# A nanobody against CutA, one substitution at a time

A tryptophan on a β-strand is the most distinctive residue at this site on CutA, a divalent-cation tolerance protein from a Saprospiraceae bacterium. The binder is a 115-residue nanobody. Every structure and every change in binding described here comes from computational prediction, with no assay behind it.

Target sequence: MIESRKILILYCPVPDEEIALQLGSKLVHLRLAACTQYWPVTSQFFWEGQAQKEGEYILWVKTFVELGMRAQNFLTENHPYRTACILTLHASVNEAYYSWMKTELGE

Starting nanobody: QVQLQESGGGLVQPGGSLRLSCAASGSLARYYLLGWYRQPPGKQREWVATILGNGLIFYADSVKGRFAISRDNAKNTVYLQMNDLKPEDTAVYYCNALEQPIRSWGQGTQVTVSS

Co-folded model of the target and the binder:
């Protein structure tokens, strides 16, 4: 059932690829995430009255709800931004992938 | 935006050492990301090292154990100590500062490792 295969996703912008790589790797090694992924994005915003475009990376963290607070705390404590954004998204995943995640995270 | 000025580059023999400095024009804030990048001849700019305001440090695999990044917040300066230099370390070295999400770059300092 889709409802019985619920996972948590953390979406976390970081300033460059190496930060995404290092934080993502640590989350997996600490067994706080089954898988982490990252990709480049362009952010648009105003800064000091002027429109800006800056490159960033999105760190995407797949985990379970019971690990979410620990994963979020890890990201908050180790994030390079003064004010980090960590979006929490609830999702359902196909059964085979869910079973794999349970195996990797010990449930 | 912070203004950055690199210094300390030069010509050195393989196995030698250099210390690069990057002076910043403004106060460095906690969690301010500072880093070093380099551009080898005919290649794209590549990441070398990063130091965060909370003290976390990251290195590219190619320089681990040979390079050390540090910062002196009182002097608004970041350093790159480069030991056991190799010809492949020849590049223009750039200092980078990030005040989320705006990046500032220095103008670069040349490091040449010649046998």
């Amino acid at each position: 059932m889709i409802e019985s295969r619920k996972i948590l996703i953390l979406y976390c912008p970081v300033p460059d690829e190496e930060i995404a790589l290092q934080l993502g790797s640590k989350l997996v090694h600490l067994r706080l995430a089954a898988c982490t992924q990252y990709w480049p994005v362009t952010s648009q915003f105003f800064w000091e009255g002027q429109a800006q475009k800056e490159g960033e990376y999105i760190l995407w963290v797949k985990t379970f709800v019971e690990l979410g607070m620990r994963a979020q705390n890890f990201l908050t404590e180790n994030h390079p931004y003064r004010t980090a954004c960590i979006l929490t998204l609830h999702a359902s995943v196909n059964e085979a992938y869910y079973s794999w995640m349970k195996t990797e995270l010990g449930e | 935006q912070v203004q950055l000025q690199e210094s300390g580059g030069g010509l050195v023999q393989p196995g030698g050492s250099l210390r690069l400095s990057c002076a910043a024009s403004g106060s460095l804030a906690r969690y301010y990301l500072l880093g070093w990048y380099r551009q080898p001849p005919g290649k794209q700019r590549e990441w070398v090292a990063t130091i965060l305001g909370n003290g976390l440090i990251f290195y590219a695999d190619s320089v681990k154990g040979r390079f050390a990044i540090s910062r002196d917040n009182a002097k608004n300066t970041v350093y790159l100590q480069m030991n056991d230099l190799k010809p492949e370390d020849t590049a223009v070295y750039y200092c980078n500062a990030l005040e989320q999400p705006i990046r500032s770059w220095g103008q670069g300092t040349q490091v040449t490792v010649s046998s």

Numbering is sequential along each chain, with no antibody scheme applied. The tryptophan is target W47, and the strands around it carry F45, E54 and E56. Target loops supply P15, D16 and the stretch from H79 to R82, while helices present I19, Q22 and N78.

In the starting model, CDR3 reaches the strands and loops, CDR1 lies against the loops, and CDR2 meets the helices. Each trial makes one substitution in the incumbent, the best design so far, and is compared with it.

## Trial 1: L56->F

L56->F in CDR2 decreases predicted affinity. The leucine packs against target N78, whereas the phenylalanine variant cannot be placed reliably on the target. A rigid ring may fit poorly beside this small polar residue. The starting design remains the incumbent.

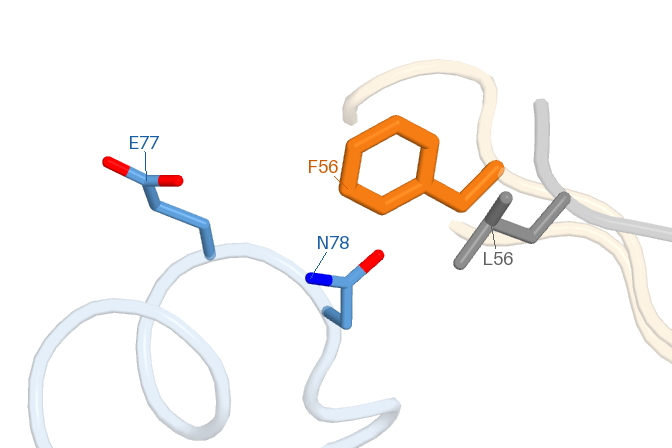
L56->F near target E77 and N78, with the old side chain gray, the new one orange and target residues blue. Only one of the repeated predictions is pictured each time, with dashes for its possible hydrogen bonds; the discussion ignores those that don't recur across predictions.

## Trial 2: L56->K

With L56->K, predicted affinity also decreases, and leucine stays. Lysine could in principle pair with target E77, but the model settles on no dependable arrangement. Since both a ring and a long charged chain fare worse, a compact hydrophobe seems to suit the spot beside target N78.

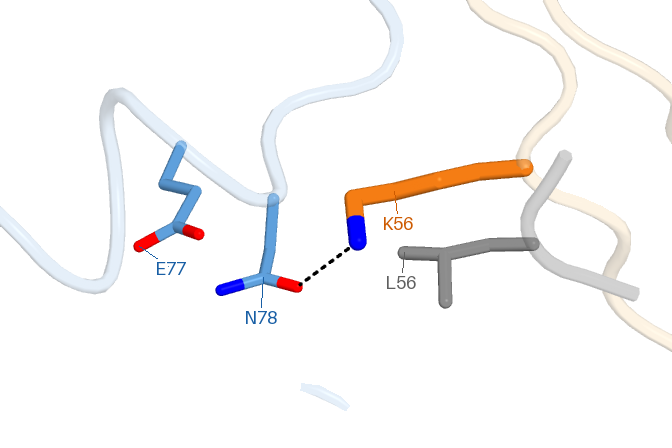
L56->K beside target E77 and N78.

## Trial 3: Q100->M

Q100->M in CDR3 leaves predicted affinity about the same. Glutamine packs on target Y81 and hydrogen-bonds to the backbone of target T83; methionine instead lies against target W47 and T83. Binder E99 gains contact with target W47, and binder P101 with target E56 and Y81. The new packing may just offset the lost hydrogen bond. The incumbent is unchanged.

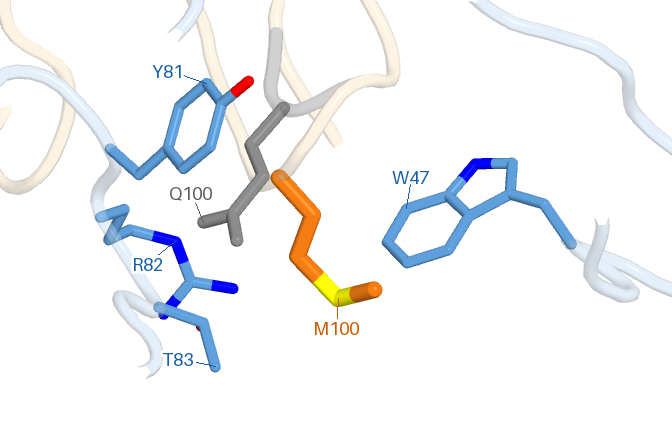
Q100->M with target W47, Y81, R82 and T83.

## Trial 4: Y32->K

Predicted affinity increases with Y32->K in CDR1. The tyrosine makes no consistent contact, while lysine rests on target P80 and hydrogen-bonds to the backbone of target H79. A flexible chain tipped with an amine is well suited to reaching a loop carbonyl.

Binder L98 also gains target P80. These gains apparently outweigh binder L56 leaving target N78 and binder R103 losing its hydrogen bond to the target P15 backbone. K32 is carried forward.

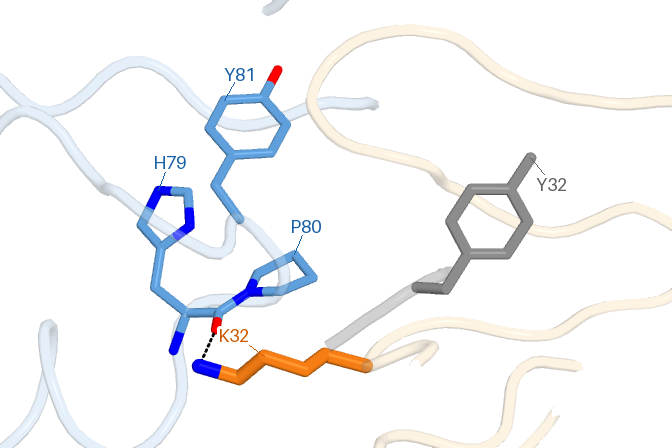
Y32->K at target H79, P80 and Y81.

## Trial 5: N54->F

N54->F in CDR2 brings a decrease in predicted affinity. The incumbent's asparagine hydrogen-bonds to target N78, which phenylalanine's side chain cannot do, and the variant's placement is uncertain. Lost polarity and added bulk could both contribute. The substitution is dropped.

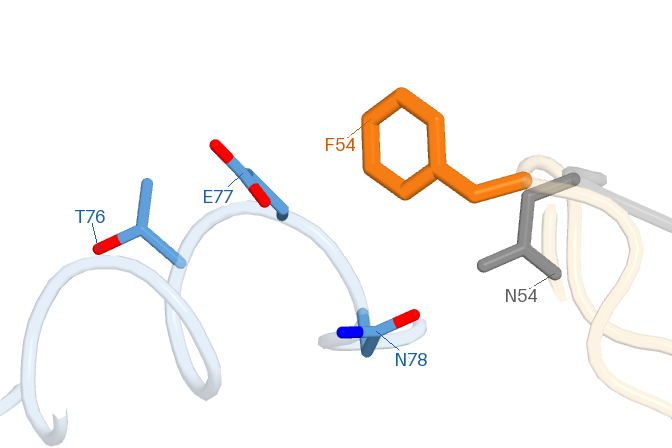
N54->F near target T76, E77 and N78.

## Trial 6: I102->A

I102->A in CDR3 decreases predicted affinity sharply. Isoleucine packs across target F45, W47, Q52 and E54, and with alanine no credible complex emerges. A methyl group probably covers too little of this partly aromatic surface. I102 is retained.

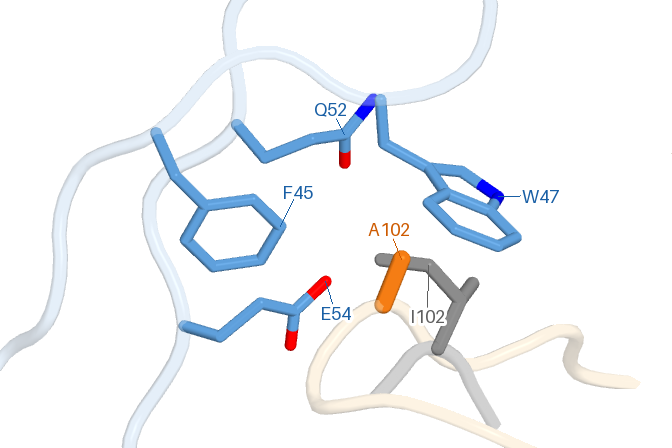
I102->A with target F45, W47, Q52 and E54.

## Trial 7: R103->H

Predicted affinity decreases when CDR3 takes R103->H. Arginine forms a salt bridge with target D16. Histidine is shorter and mostly uncharged at neutral pH, so it is unlikely to preserve that pairing, though the variant's model is too uncertain to check. The incumbent keeps R103.

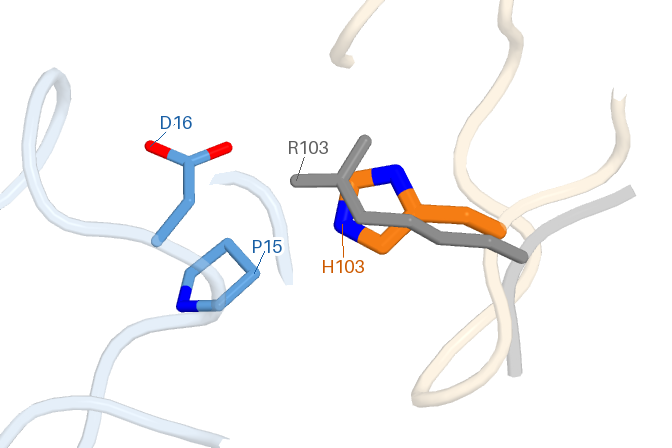
R103->H beside target P15 and D16.

## Trial 8: E99->D

E99->D in CDR3 increases predicted affinity. Glutamate sits close to target E48, an acid facing an acid. Aspartate, shorter by one methylene, instead forms a salt bridge with target R82. The charge is unchanged, so the benefit probably comes from where it sits, with repulsion exchanged for attraction. The new incumbent carries K32 and D99.

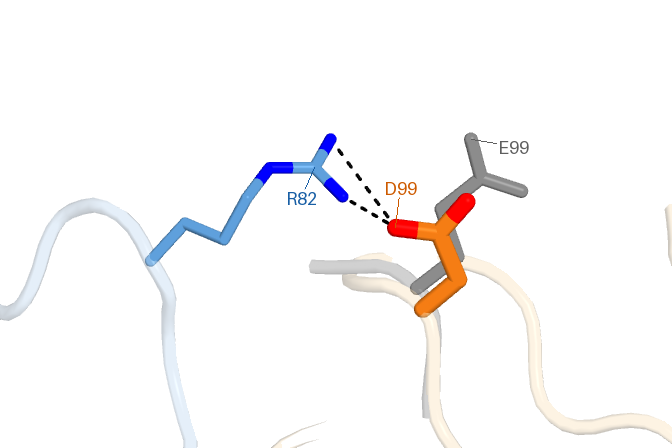
E99->D with target R82.

## Trial 9: L33->I

A large decrease in predicted affinity follows L33->I in CDR1. Leucine packs against target I19 and P80, but its isomer yields no trustworthy binding arrangement. Isoleucine branches closer to the backbone, which suggests that shape matters here as well as hydrophobicity. L33 stays.

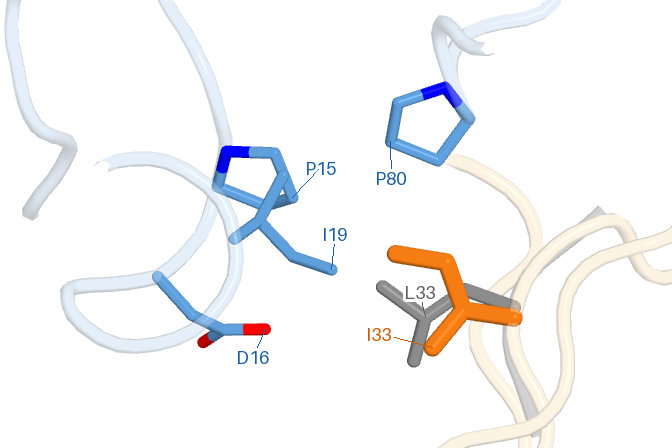
L33->I among target P15, D16, I19 and P80.

## Trial 10: L33->H

L33->H decreases predicted affinity and is not kept. Histidine preserves the packing on target I19 and P80 and adds a hydrogen bond to target D16. In CDR3, binder P101 leaves target W47 and gains target E54, binder Q100 picks up target W47, and binder D99 comes near the like charge of target E48. That repulsion, or the cost of a polar ring on nonpolar partners, may outweigh the new bond.

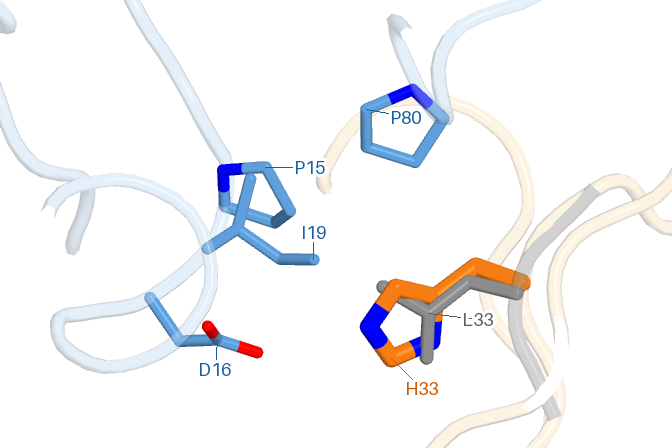
L33->H among target P15, D16, I19 and P80.

## Trial 11: K32->Y

K32->Y, which restores the starting residue, decreases predicted affinity steeply. In the incumbent, lysine lies on target P80 and hydrogen-bonds to the backbone at target H79 and Y81. With tyrosine, the nanobody has no well-defined position. This agrees with trial 4 and suggests that lysine's hold on the loop still matters with D99 present. K32 remains.

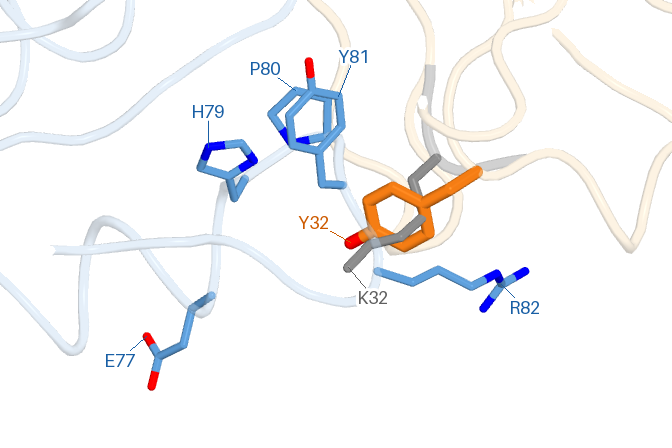
K32->Y near target E77, H79, P80, Y81 and R82.

## Trial 12: L33->F

Under L33->F, predicted affinity decreases markedly, and the incumbent stands. Leucine's packing on target I19 and P80 gives way to an unreliable model. Phenylalanine may be too large for the space. With isoleucine and histidine also faring worse, the position appears to favor leucine's particular size and branching.

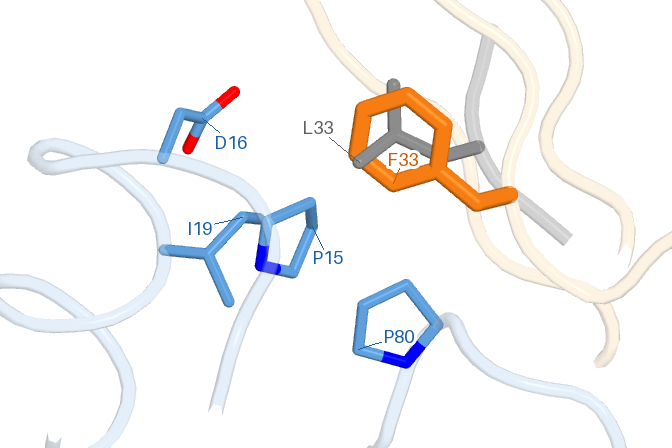
L33->F among target P15, D16, I19 and P80.

## Trial 13: P101->L

The CDR3 substitution P101->L decreases predicted affinity. Proline packs on target F45 and W47; leucine keeps F45 but trades W47 for target E56 and Y81. Binder D99 and Q100 gain contact with target W47, while binder K32 loses its hydrogen bond to the target Y81 backbone. Proline's ring may hold the loop in a useful shape. It is retained.

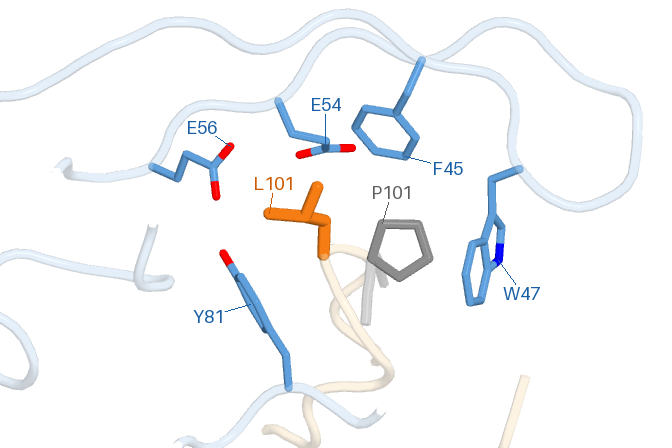
P101->L with target F45, W47, E54, E56 and Y81.

## Trial 14: N54->S

N54->S in CDR2 gives an increase in predicted affinity. Asparagine hydrogen-bonds to target N78 and the backbone of target E77. Serine keeps the N78 bond and also packs against that residue, but gives up E77, and binder L56 loses touch with target K26. The contacts do not clearly explain the gain, though a smaller polar group may sit more snugly. S54 joins K32 and D99 in the incumbent.

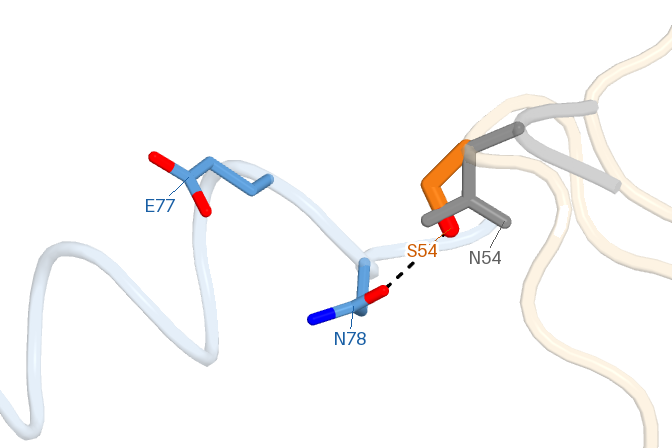
N54->S beside target E77 and N78.

## Trial 15: Y59->H

Predicted affinity holds roughly steady with Y59->H in CDR2. Tyrosine only grazes target Q22, and histidine has no lasting contact, so there seems little to gain or lose at this edge of the interface. The incumbent keeps Y59.

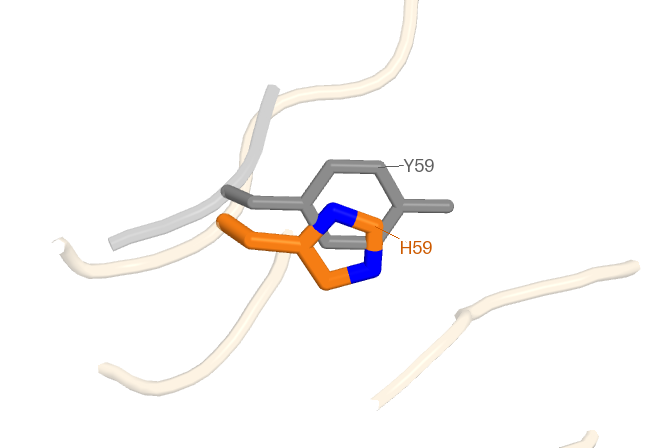
Y59->H, with no target residue close enough to be drawn.

## Trial 16: L52->Q

L52->Q in CDR2 causes a large decrease in predicted affinity. Leucine packs on target N78, near the nonpolar target residues I19, L23 and P80. The glutamine variant cannot be positioned with confidence, perhaps because an amide is costly to bury in those surroundings. It is set aside.

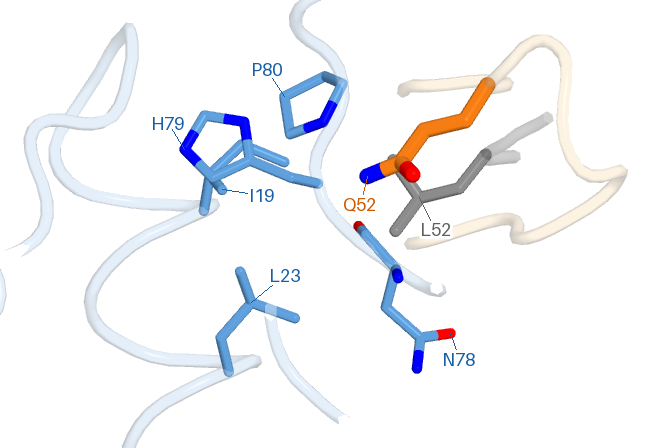
L52->Q with target I19, L23, N78, H79 and P80.

## Trial 17: L52->T

With L52->T, predicted affinity again decreases greatly, and L52 stays. No dependable model shows what replaces leucine's contact with target N78. Threonine is shorter than glutamine but also polar, so the two results suggest a need for nonpolar bulk here.

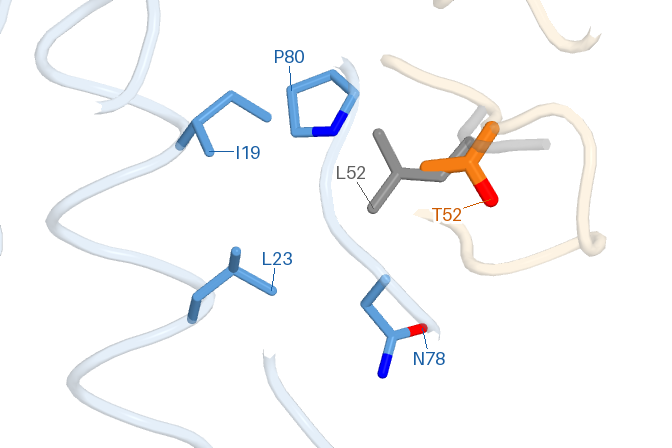
L52->T, laid onto the incumbent's pose, with target I19, L23, N78 and P80.

## Trial 18: Q100->F

Q100->F in CDR3 increases predicted affinity. Glutamine packs on target W47 and Y81, hydrogen-bonds to W47 through its own backbone, and bonds to the target backbone at R82 and T83. Phenylalanine gives up those bonds and packs against target F45, E54, E56 and Y81, while binder I102 gains target W47.

A broad, rigid ring among the target's aromatics plausibly repays the lost bonds. Flexible methionine only broke even, although in an earlier design. F100 is carried forward.

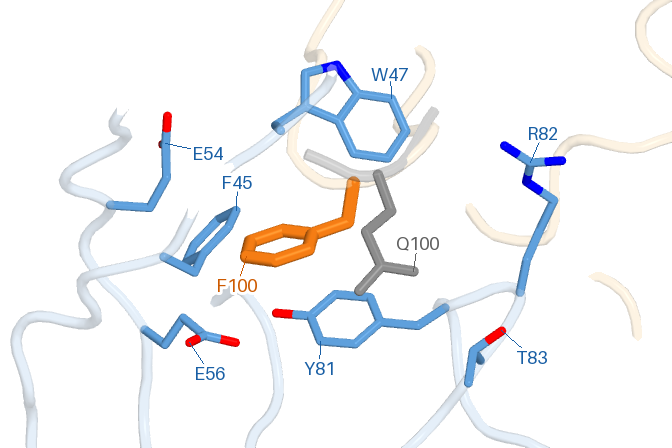
Q100->F with target F45, W47, E54, E56, Y81, R82 and T83.

## Trial 19: S54->G

Predicted affinity decreases with S54->G in CDR2, so serine stays. Its hydrogen bond and packing with target N78 are lost, and glycine merely brushes target E77 and N78. Binder L56 gains target F74, but binder I102 loses target W47. Taken with asparagine and phenylalanine, this points to a small side chain that can still hydrogen-bond.

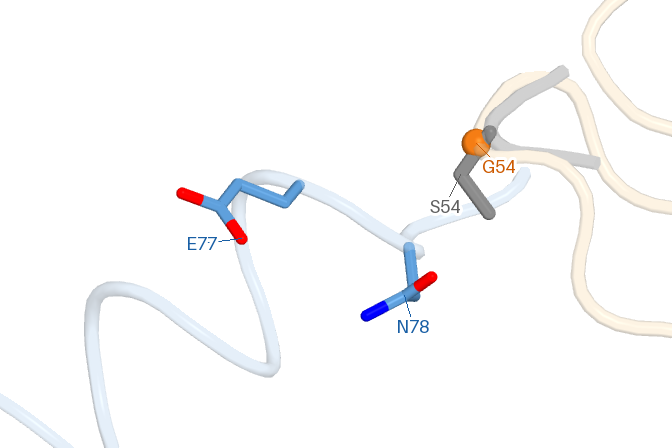
S54->G beside target E77 and N78.

## The best design

The best design is that of trial 18, carrying Y32->K, N54->S, E99->D and Q100->F. Its predicted affinity is far higher than that of the starting nanobody, and its interface is modelled with confidence.

Final nanobody: QVQLQESGGGLVQPGGSLRLSCAASGSLARYKLLGWYRQPPGKQREWVATILGSGLIFYADSVKGRFAISRDNAKNTVYLQMNDLKPEDTAVYYCNALDFPIRSWGQGTQVTVSS

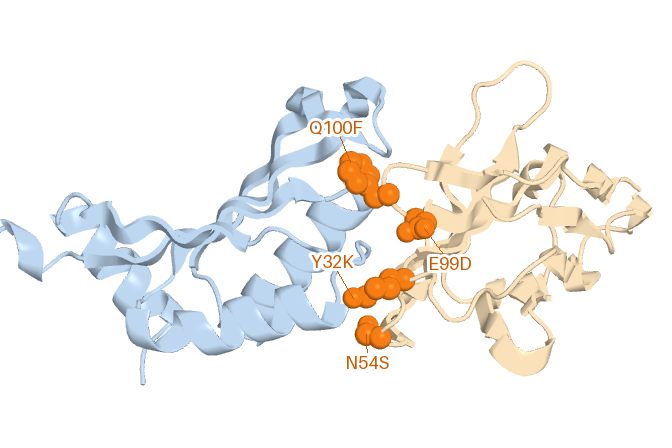
The whole final complex, with the target pale blue, the binder pale orange and side chains that differ from the start as orange spheres.

## What this target wants from a binder

The predictions favor hydrophobic coverage of target F45, W47 and Y81 by CDR3: an aromatic ring at binder position 100, proline at 101 and a sizeable aliphatic side chain at 102. On either side, they favor matched charges, with binder D99 paired to target R82 and binder R103 to target D16.

In CDR1, the preferred residues are lysine at 32, lying on target P80, and leucine at 33, against target I19 and P80. Around target N78, the models favor binder leucines at 52 and 56 and a small hydrogen-bonding serine at 54.

Other contacts in the final model go untested: binder F58 on target Q22, L23 and K26, binder L98 on target P15 and Y81, and the nanobody's framework Y37 and W47 at target E18. So does a possible repulsion between binder R30 and target R82.

The predictions argue most strongly against trimming binder I102, putting polar residues at 52, replacing L33 with isoleucine or phenylalanine, and returning to tyrosine at 32. They also disfavor phenylalanine or glycine at 54, phenylalanine or lysine at 56, and an acid placed near target E48.